A minibinder against a putative quinol monooxygenase

The surface covered by this binder ran from a helical stretch of the target, across a loop, to the edge of a sheet, and mixed hydrophobic side chains with polar groups and accessible backbone. The target was a putative quinol monooxygenase from Bacteroidota, possibly just one domain of it.

Target sequence: MNINLTAIIKSTEGNSDAMKALLLELLADSRKESACIQYDLHQDRENRNVFLFHEIWENQEGLDLHNSQPHIARFVSESVHIIDGPVIIHNTEKLA

Starting binder, 71 residues: MSKKEKKERRKELLEILKELLEMLEEGKDPEVEKAFEEVWKELTKAIKEDGDEEEEEAFKEIIYLWIILQR

Folding the sequences together gives this model.
Amino acid sequence: MNINLTAIIKSTEGNSDAMKALLLELLADSRKESACIQYDLHQDRENRNVFLFHEIWENQEGLDLHNSQPHIARFVSESVHIIDGPVIIHNTEKLA
Amino acid sequence: MSKKEKKERRKELLEILKELLEMLEEGKDPEVEKAFEEVWKELTKAIKEDGDEEEEEAFKEIIYLWIILQR
């Protein structure tokens, strides 16, 4: 069964453009993974510091492999000073 | 706060984050998650102000483990 995630990332004030660039890099690398079915980035229209990934992974094994990729560690390293709080991730059941 | 006191506080905050993360590994708890976020924000400010490389690397590892735990 596919795994559906929504990840919410918030940048600190004044850093939304820098965060967007980092998230687009992460997106490009993540989409190269064979288990990645969907990896879409959205930015909130009202609070420009708020970003959302909508992800679909083929299975848990594929998601586990994704979590071990160097581009995840790189994102953490590069975003640590511009991220506003921890990433919030919802593992969801698709209802419709 | 003295340089020594600030370093001891950063060490304390790192330990608290590790303990909160261990608690979340045992089960989801909204109050523990809220505490994690609050300590995270205090530690981020403290590290940005006066943190050393070892402290920053420890914090990055905790952030990475948090992401893994949420998925």

The binder met the target with its second helix, its third helix and its terminal residue, R71. A script chose the swaps, and each mutant was built on the best design so far and compared with it. All structures and outcomes here were computed, and none was confirmed by experiment.

1. With K41E and F59M, computed binding went down. In the binder's second helix, K41 had formed a salt bridge with target D84, whereas glutamate made no lasting contact and may have been repelled. In the third helix, methionine only grazed target V80, where phenylalanine had rested. Either swap could have been responsible.

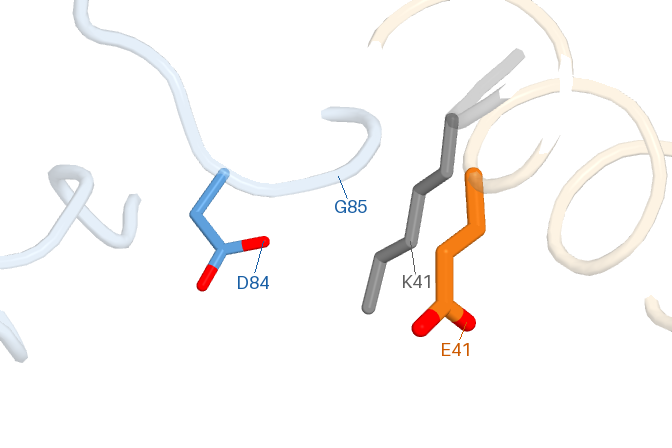
K41E beside target D84 and G85, with the old side chain in gray, the new one in orange and target residues in blue. In every panel, a dashed line is a polar contact in that particular model; only those that persist from model to model count as bonds in the text.

2. L20Y with W66Y was predicted to boost binding, and both were kept. Position 20, in the first helix, stayed clear of the target. In the third helix, tyrosine still covered target P86 but lacked tryptophan's hydrogen bond to the target's V87 backbone. Binder Q70 now bonded to the backbone of target V87 and I89, so the smaller ring may have made room for it.

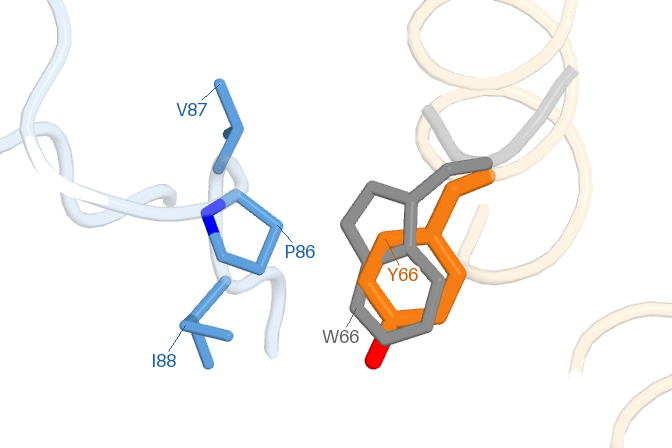
W66Y near target P86, V87 and I88.

3. Y64F and I67L, both in the third helix, underperformed badly in silico. Phenylalanine lay against target I72, A73 and V76 but, having no hydroxyl, lost the hydrogen bond to the target's N67 backbone. Leucine still met target V87. The missing bond was a plausible cause, although leucine's different shape could also have mattered.

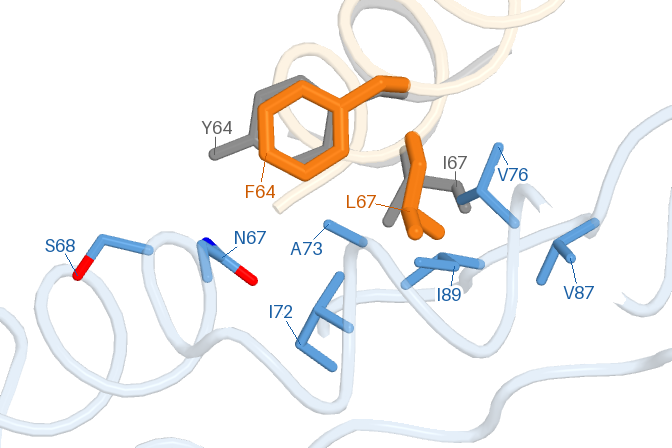
Y64F and I67L near target N67, I72, A73, V76 and V87.

4. Y66H and I68L left predicted affinity about level and were not adopted. Histidine took over the contact with target P86, and leucine the one with target N67. These two third-helix positions seemed to tolerate side chains of broadly similar shape.

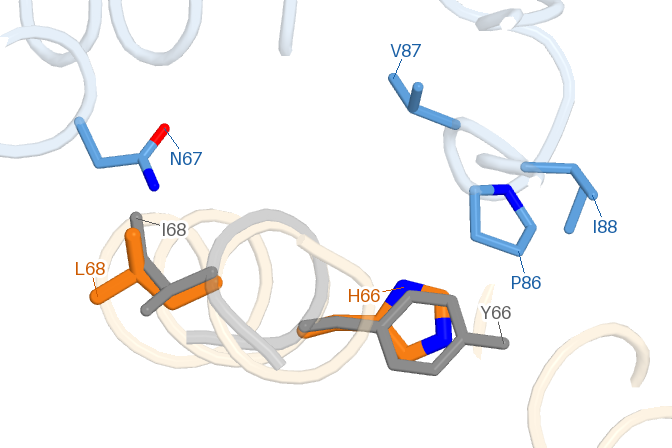
Y66H and I68L beside target P86 and N67.

5. The mutant carrying K48R and I68V came out ahead in the prediction and became the best design so far. In the second helix, lysine had only brushed target H81. Arginine lay against it and hydrogen-bonded to the backbone of target V80, H81 and I83, as its several donor groups allowed. Valine simply kept the contact with target N67, making arginine the likelier contributor.

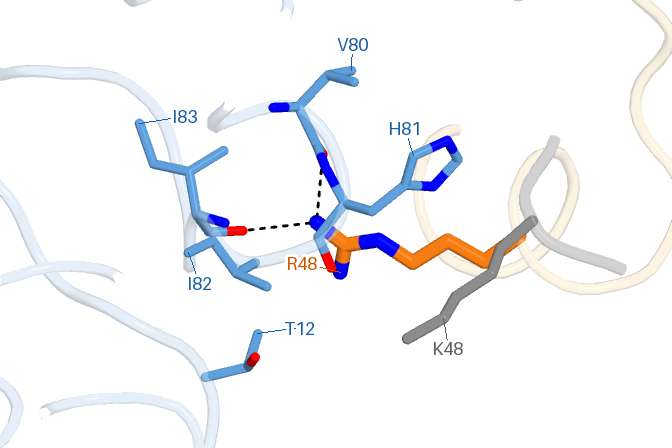
K48R at target V80, H81, I82 and I83.

6. After K41R and I63N, predicted affinity increased, and both swaps were carried forward. Arginine retained the salt bridge to target D84, and neighboring binder W40 gained contact with target I83. In the third helix, asparagine made only glancing contact with target V76 and V80, where isoleucine had sat firmly. These changes did not clearly explain the gain.

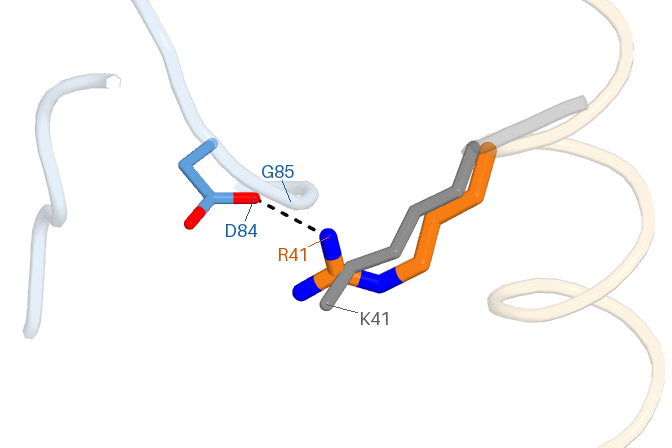
K41R beside target D84 and G85.

7. F36I and E56D sent computed binding sharply down. In the second helix, isoleucine no longer reached target P86, which the phenylalanine ring had covered. In the third, aspartate, one carbon shorter than glutamate, lost the hydrogen bond to target H81. Both swaps shortened the binder's reach, and their costs could not be separated.

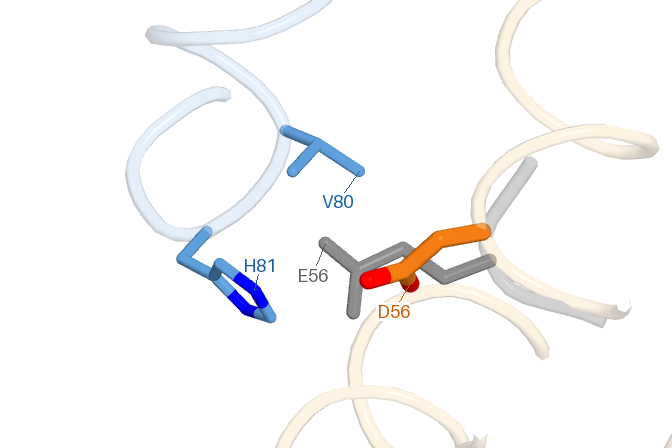
E56D near target V80 and H81.

8. E37P with I67W was predicted to diminish binding greatly. Proline kept the contact with target P86 but may have strained the second helix. Tryptophan added contacts with target I72, F75 and V76 and a hydrogen bond to target N67, yet binder Q70 lost its bonds to the target backbone. The bulky ring perhaps pushed the third helix out of position.

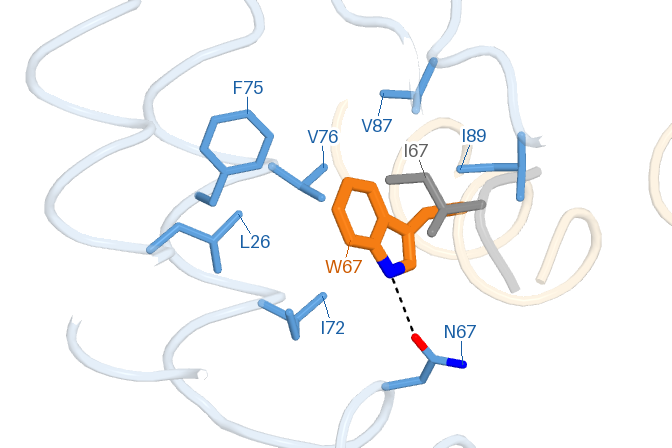
I67W among target N67, I72, F75, V76 and V87.

9. E37Q alone came out behind in the prediction. Glutamine still touched target P86 and also reached target I88, so lost contacts did not explain the result. Glutamate's negative charge may have been useful, perhaps within the binder's own helix.

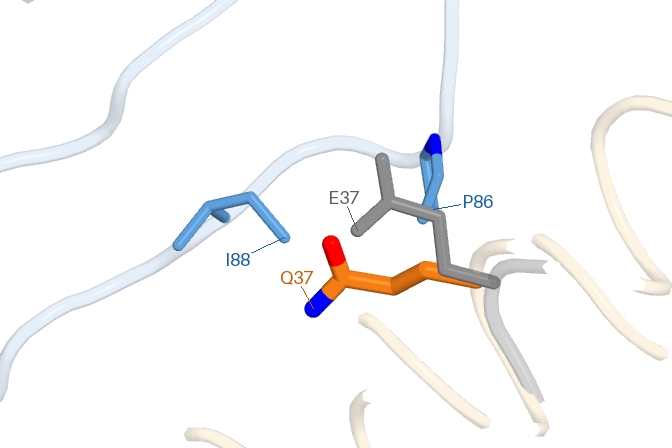
E37Q beside target P86 and I88.

10. With R48L and V68A, predicted affinity decreased. Leucine stayed against target H81 but could make none of arginine's backbone hydrogen bonds, and binder E56 also let go of H81. Alanine scarcely reached target N67. The lost polar network around the target's loop looked like the larger cost.

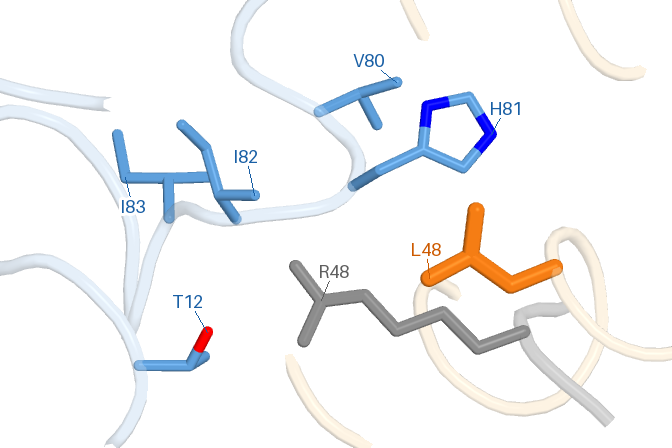
R48L at target V80, H81, I82 and I83.

11. T44A outperformed the best design so far in silico and replaced it. Neither side chain at this second-helix position made a stable target contact, and binder R48 even lost its bond to the target's H81 backbone. The contacts offered no explanation, though alanine suits a helix better than threonine and may have steadied this one.

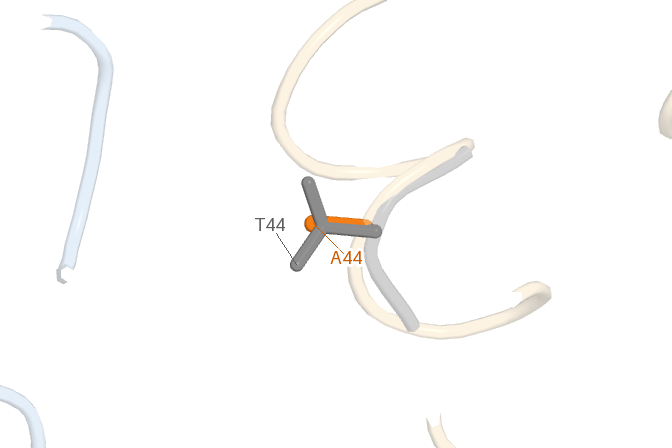
T44A, with no target residue close enough to be drawn.

12. R41H made little difference to computed binding, and arginine stayed. Histidine remained against target D84 without forming a salt bridge, while binder W40 picked up a contact with D84. The bridge therefore appeared dispensable.

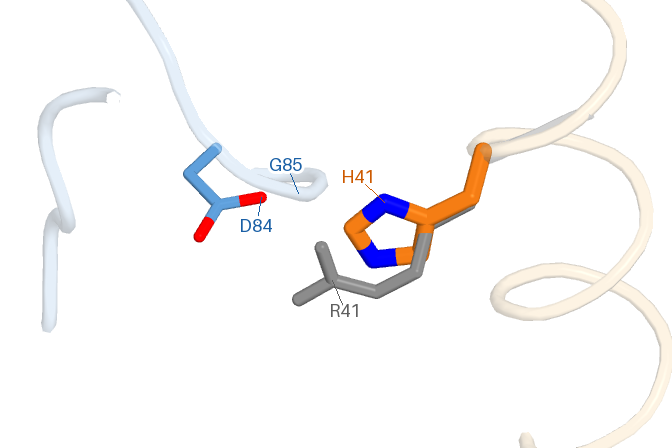
R41H beside target D84 and G85.

13. Y66F and V68A came out roughly even in the prediction and were set aside. Phenylalanine covered target P86 as tyrosine had, suggesting that the ring mattered more than the hydroxyl. Alanine again hardly met target N67, and its apparent harmlessness here pointed toward R48L as the problem in mutant 10.

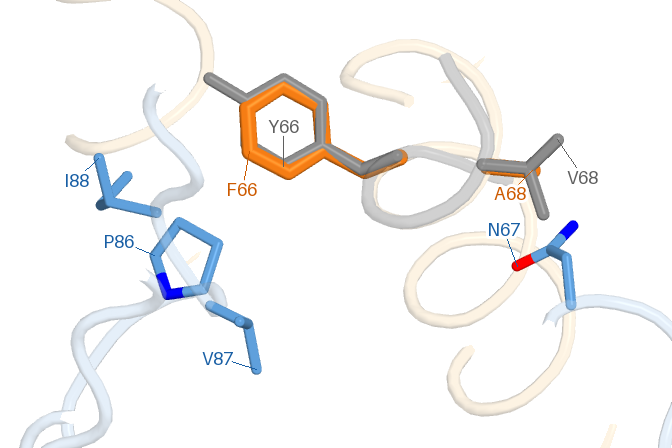
Y66F and V68A near target P86 and N67.

14. F36K was predicted to diminish binding severely. Lysine lost the contact with target P86, as did neighboring binder E37, and distant binder R71 lost its salt bridge to target E55 and its contact with target L5. This single swap suggested that the ring on the proline helped seat the whole binder.

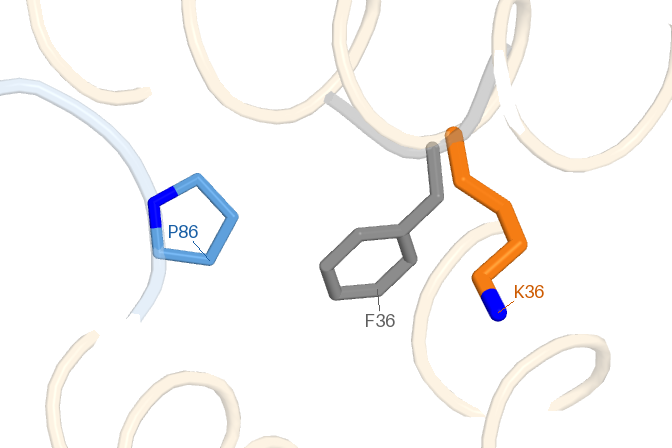
F36K near target P86.

15. Under W40T and Y66V, computed binding went far down. In the second helix, threonine kept contact with target G85 and P86 but lost target I83, while valine only skimmed target P86 and V87. Binder R48 also lost its hydrogen bonds to the target backbone. Small, branched side chains probably could not replace two broad rings around this loop.

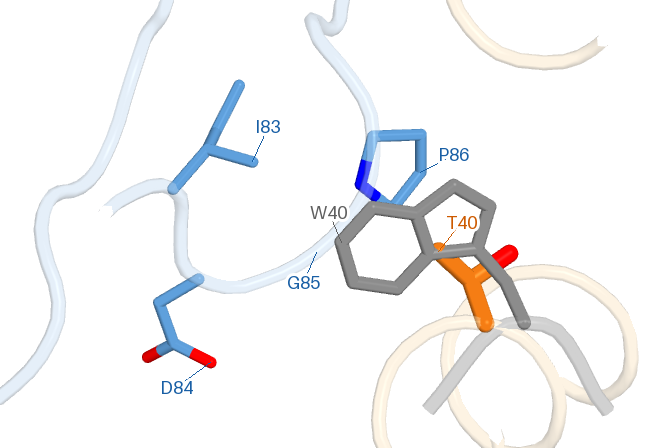
W40T beside target I83, D84, G85 and P86.

16. Y64F with I67F fell far behind in the prediction. The ring at binder position 67 reached target I72 and I89 as well as V87, but position 64 again lost its bond to the target's N67 backbone. As in mutant 3, extra hydrophobic contact accompanied a large loss, and the two swaps could not be judged separately.

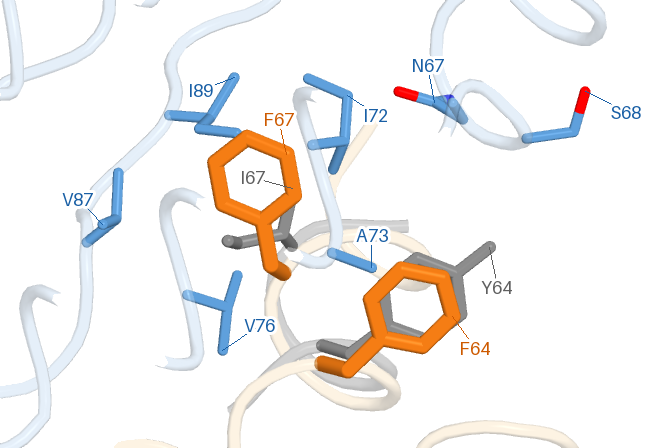
Y64F and I67F near target N67, I72, V76, V87 and I89.

17. E37Q and W40F underperformed in silico. Glutamine again reached target I88. Phenylalanine held target G85 and P86 but not I83, and binder R48 lost its backbone bonds, as it had in the mutant with W40T. Tryptophan may have supported that network, but E37Q had lowered predicted binding by itself, leaving the cost of W40F uncertain.

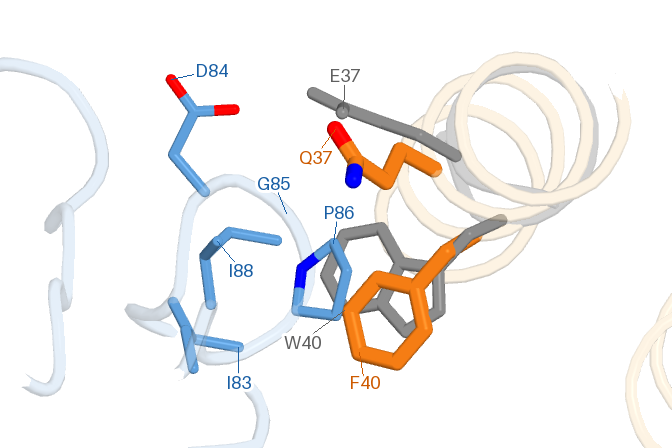
W40F and E37Q beside target I83, G85, P86 and I88.

18. Predicted affinity decreased with F36W and R48Q. Tryptophan preserved the contact with target P86, whereas the shorter glutamine barely reached target H81 and lost the bonds to the backbone of target V80 and I83. This echoed mutant 10, though a cost from the larger ring could not be excluded.

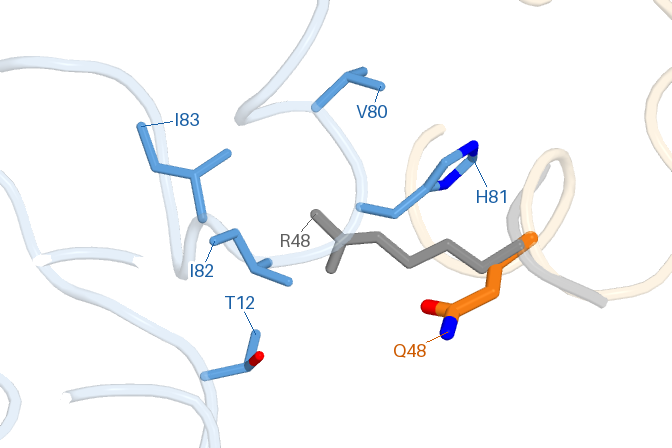
R48Q at target V80, H81, I82 and I83.

19. R41K left computed binding essentially unchanged and was not kept. Lysine touched target G85 and made no salt bridge to target D84, again suggesting that the bridge was optional. It also hinted that the gain in mutant 6 owed something to I63N, which was never tested alone.

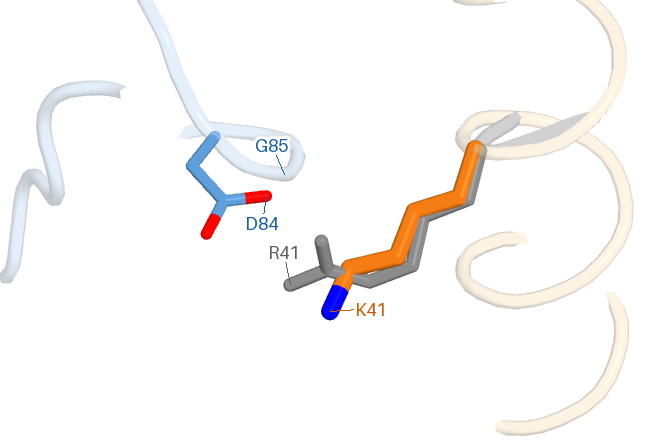
R41K beside target D84 and G85.

The best design overall was mutant 11, carrying L20Y, K41R, T44A, K48R, I63N, W66Y and I68V. Its modelled interface was confident, and its predicted binding was far better than that of the starting binder.

Final sequence: MSKKEKKERRKELLEILKEYLEMLEEGKDPEVEKAFEEVWRELAKAIREDGDEEEEEAFKEINYLYIVLQR

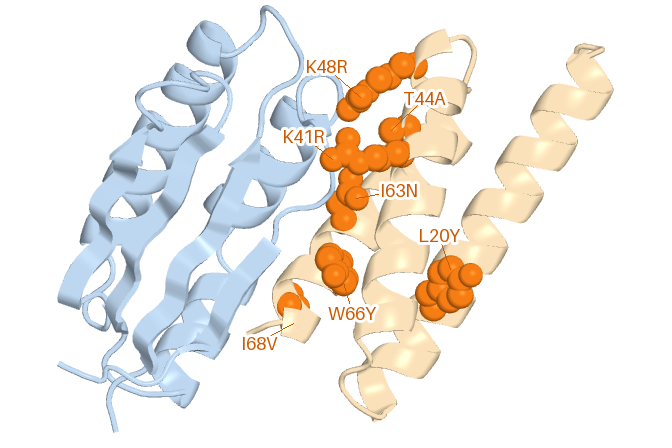
The whole final complex, with the target in pale blue, the binder in pale orange and side chains that differ from the start as orange spheres.

Taken together, the predictions favored aromatic rings around target P86: phenylalanine at binder position 36, the best supported of these, tryptophan at 40, and a medium-sized ring such as tyrosine at 66. They also favored side chains able to hydrogen-bond to the target's backbone, with binder R48 reaching V80 and I83, Y64 reaching N67, and Q70 reaching V87 and I89. Glutamate was preferred at binder positions 37 and 56, the latter bonding to target H81, as was isoleucine at 67 against target V87, though the evidence for 56, 64 and 67 came only from paired swaps. Binder K60, Q70 and R71 contributed polar contacts but were never varied.

Binder positions 41 and 68 were fairly permissive, and alanine beat threonine at 44, away from the target. The predictions argued against removing the rings around target P86, shortening binder R48 or E56, or dropping the hydroxyl of Y64. More tentatively, they disfavored an acid facing target D84, proline in the second helix, and added bulk at binder position 67, even when that bulk touched more of the target.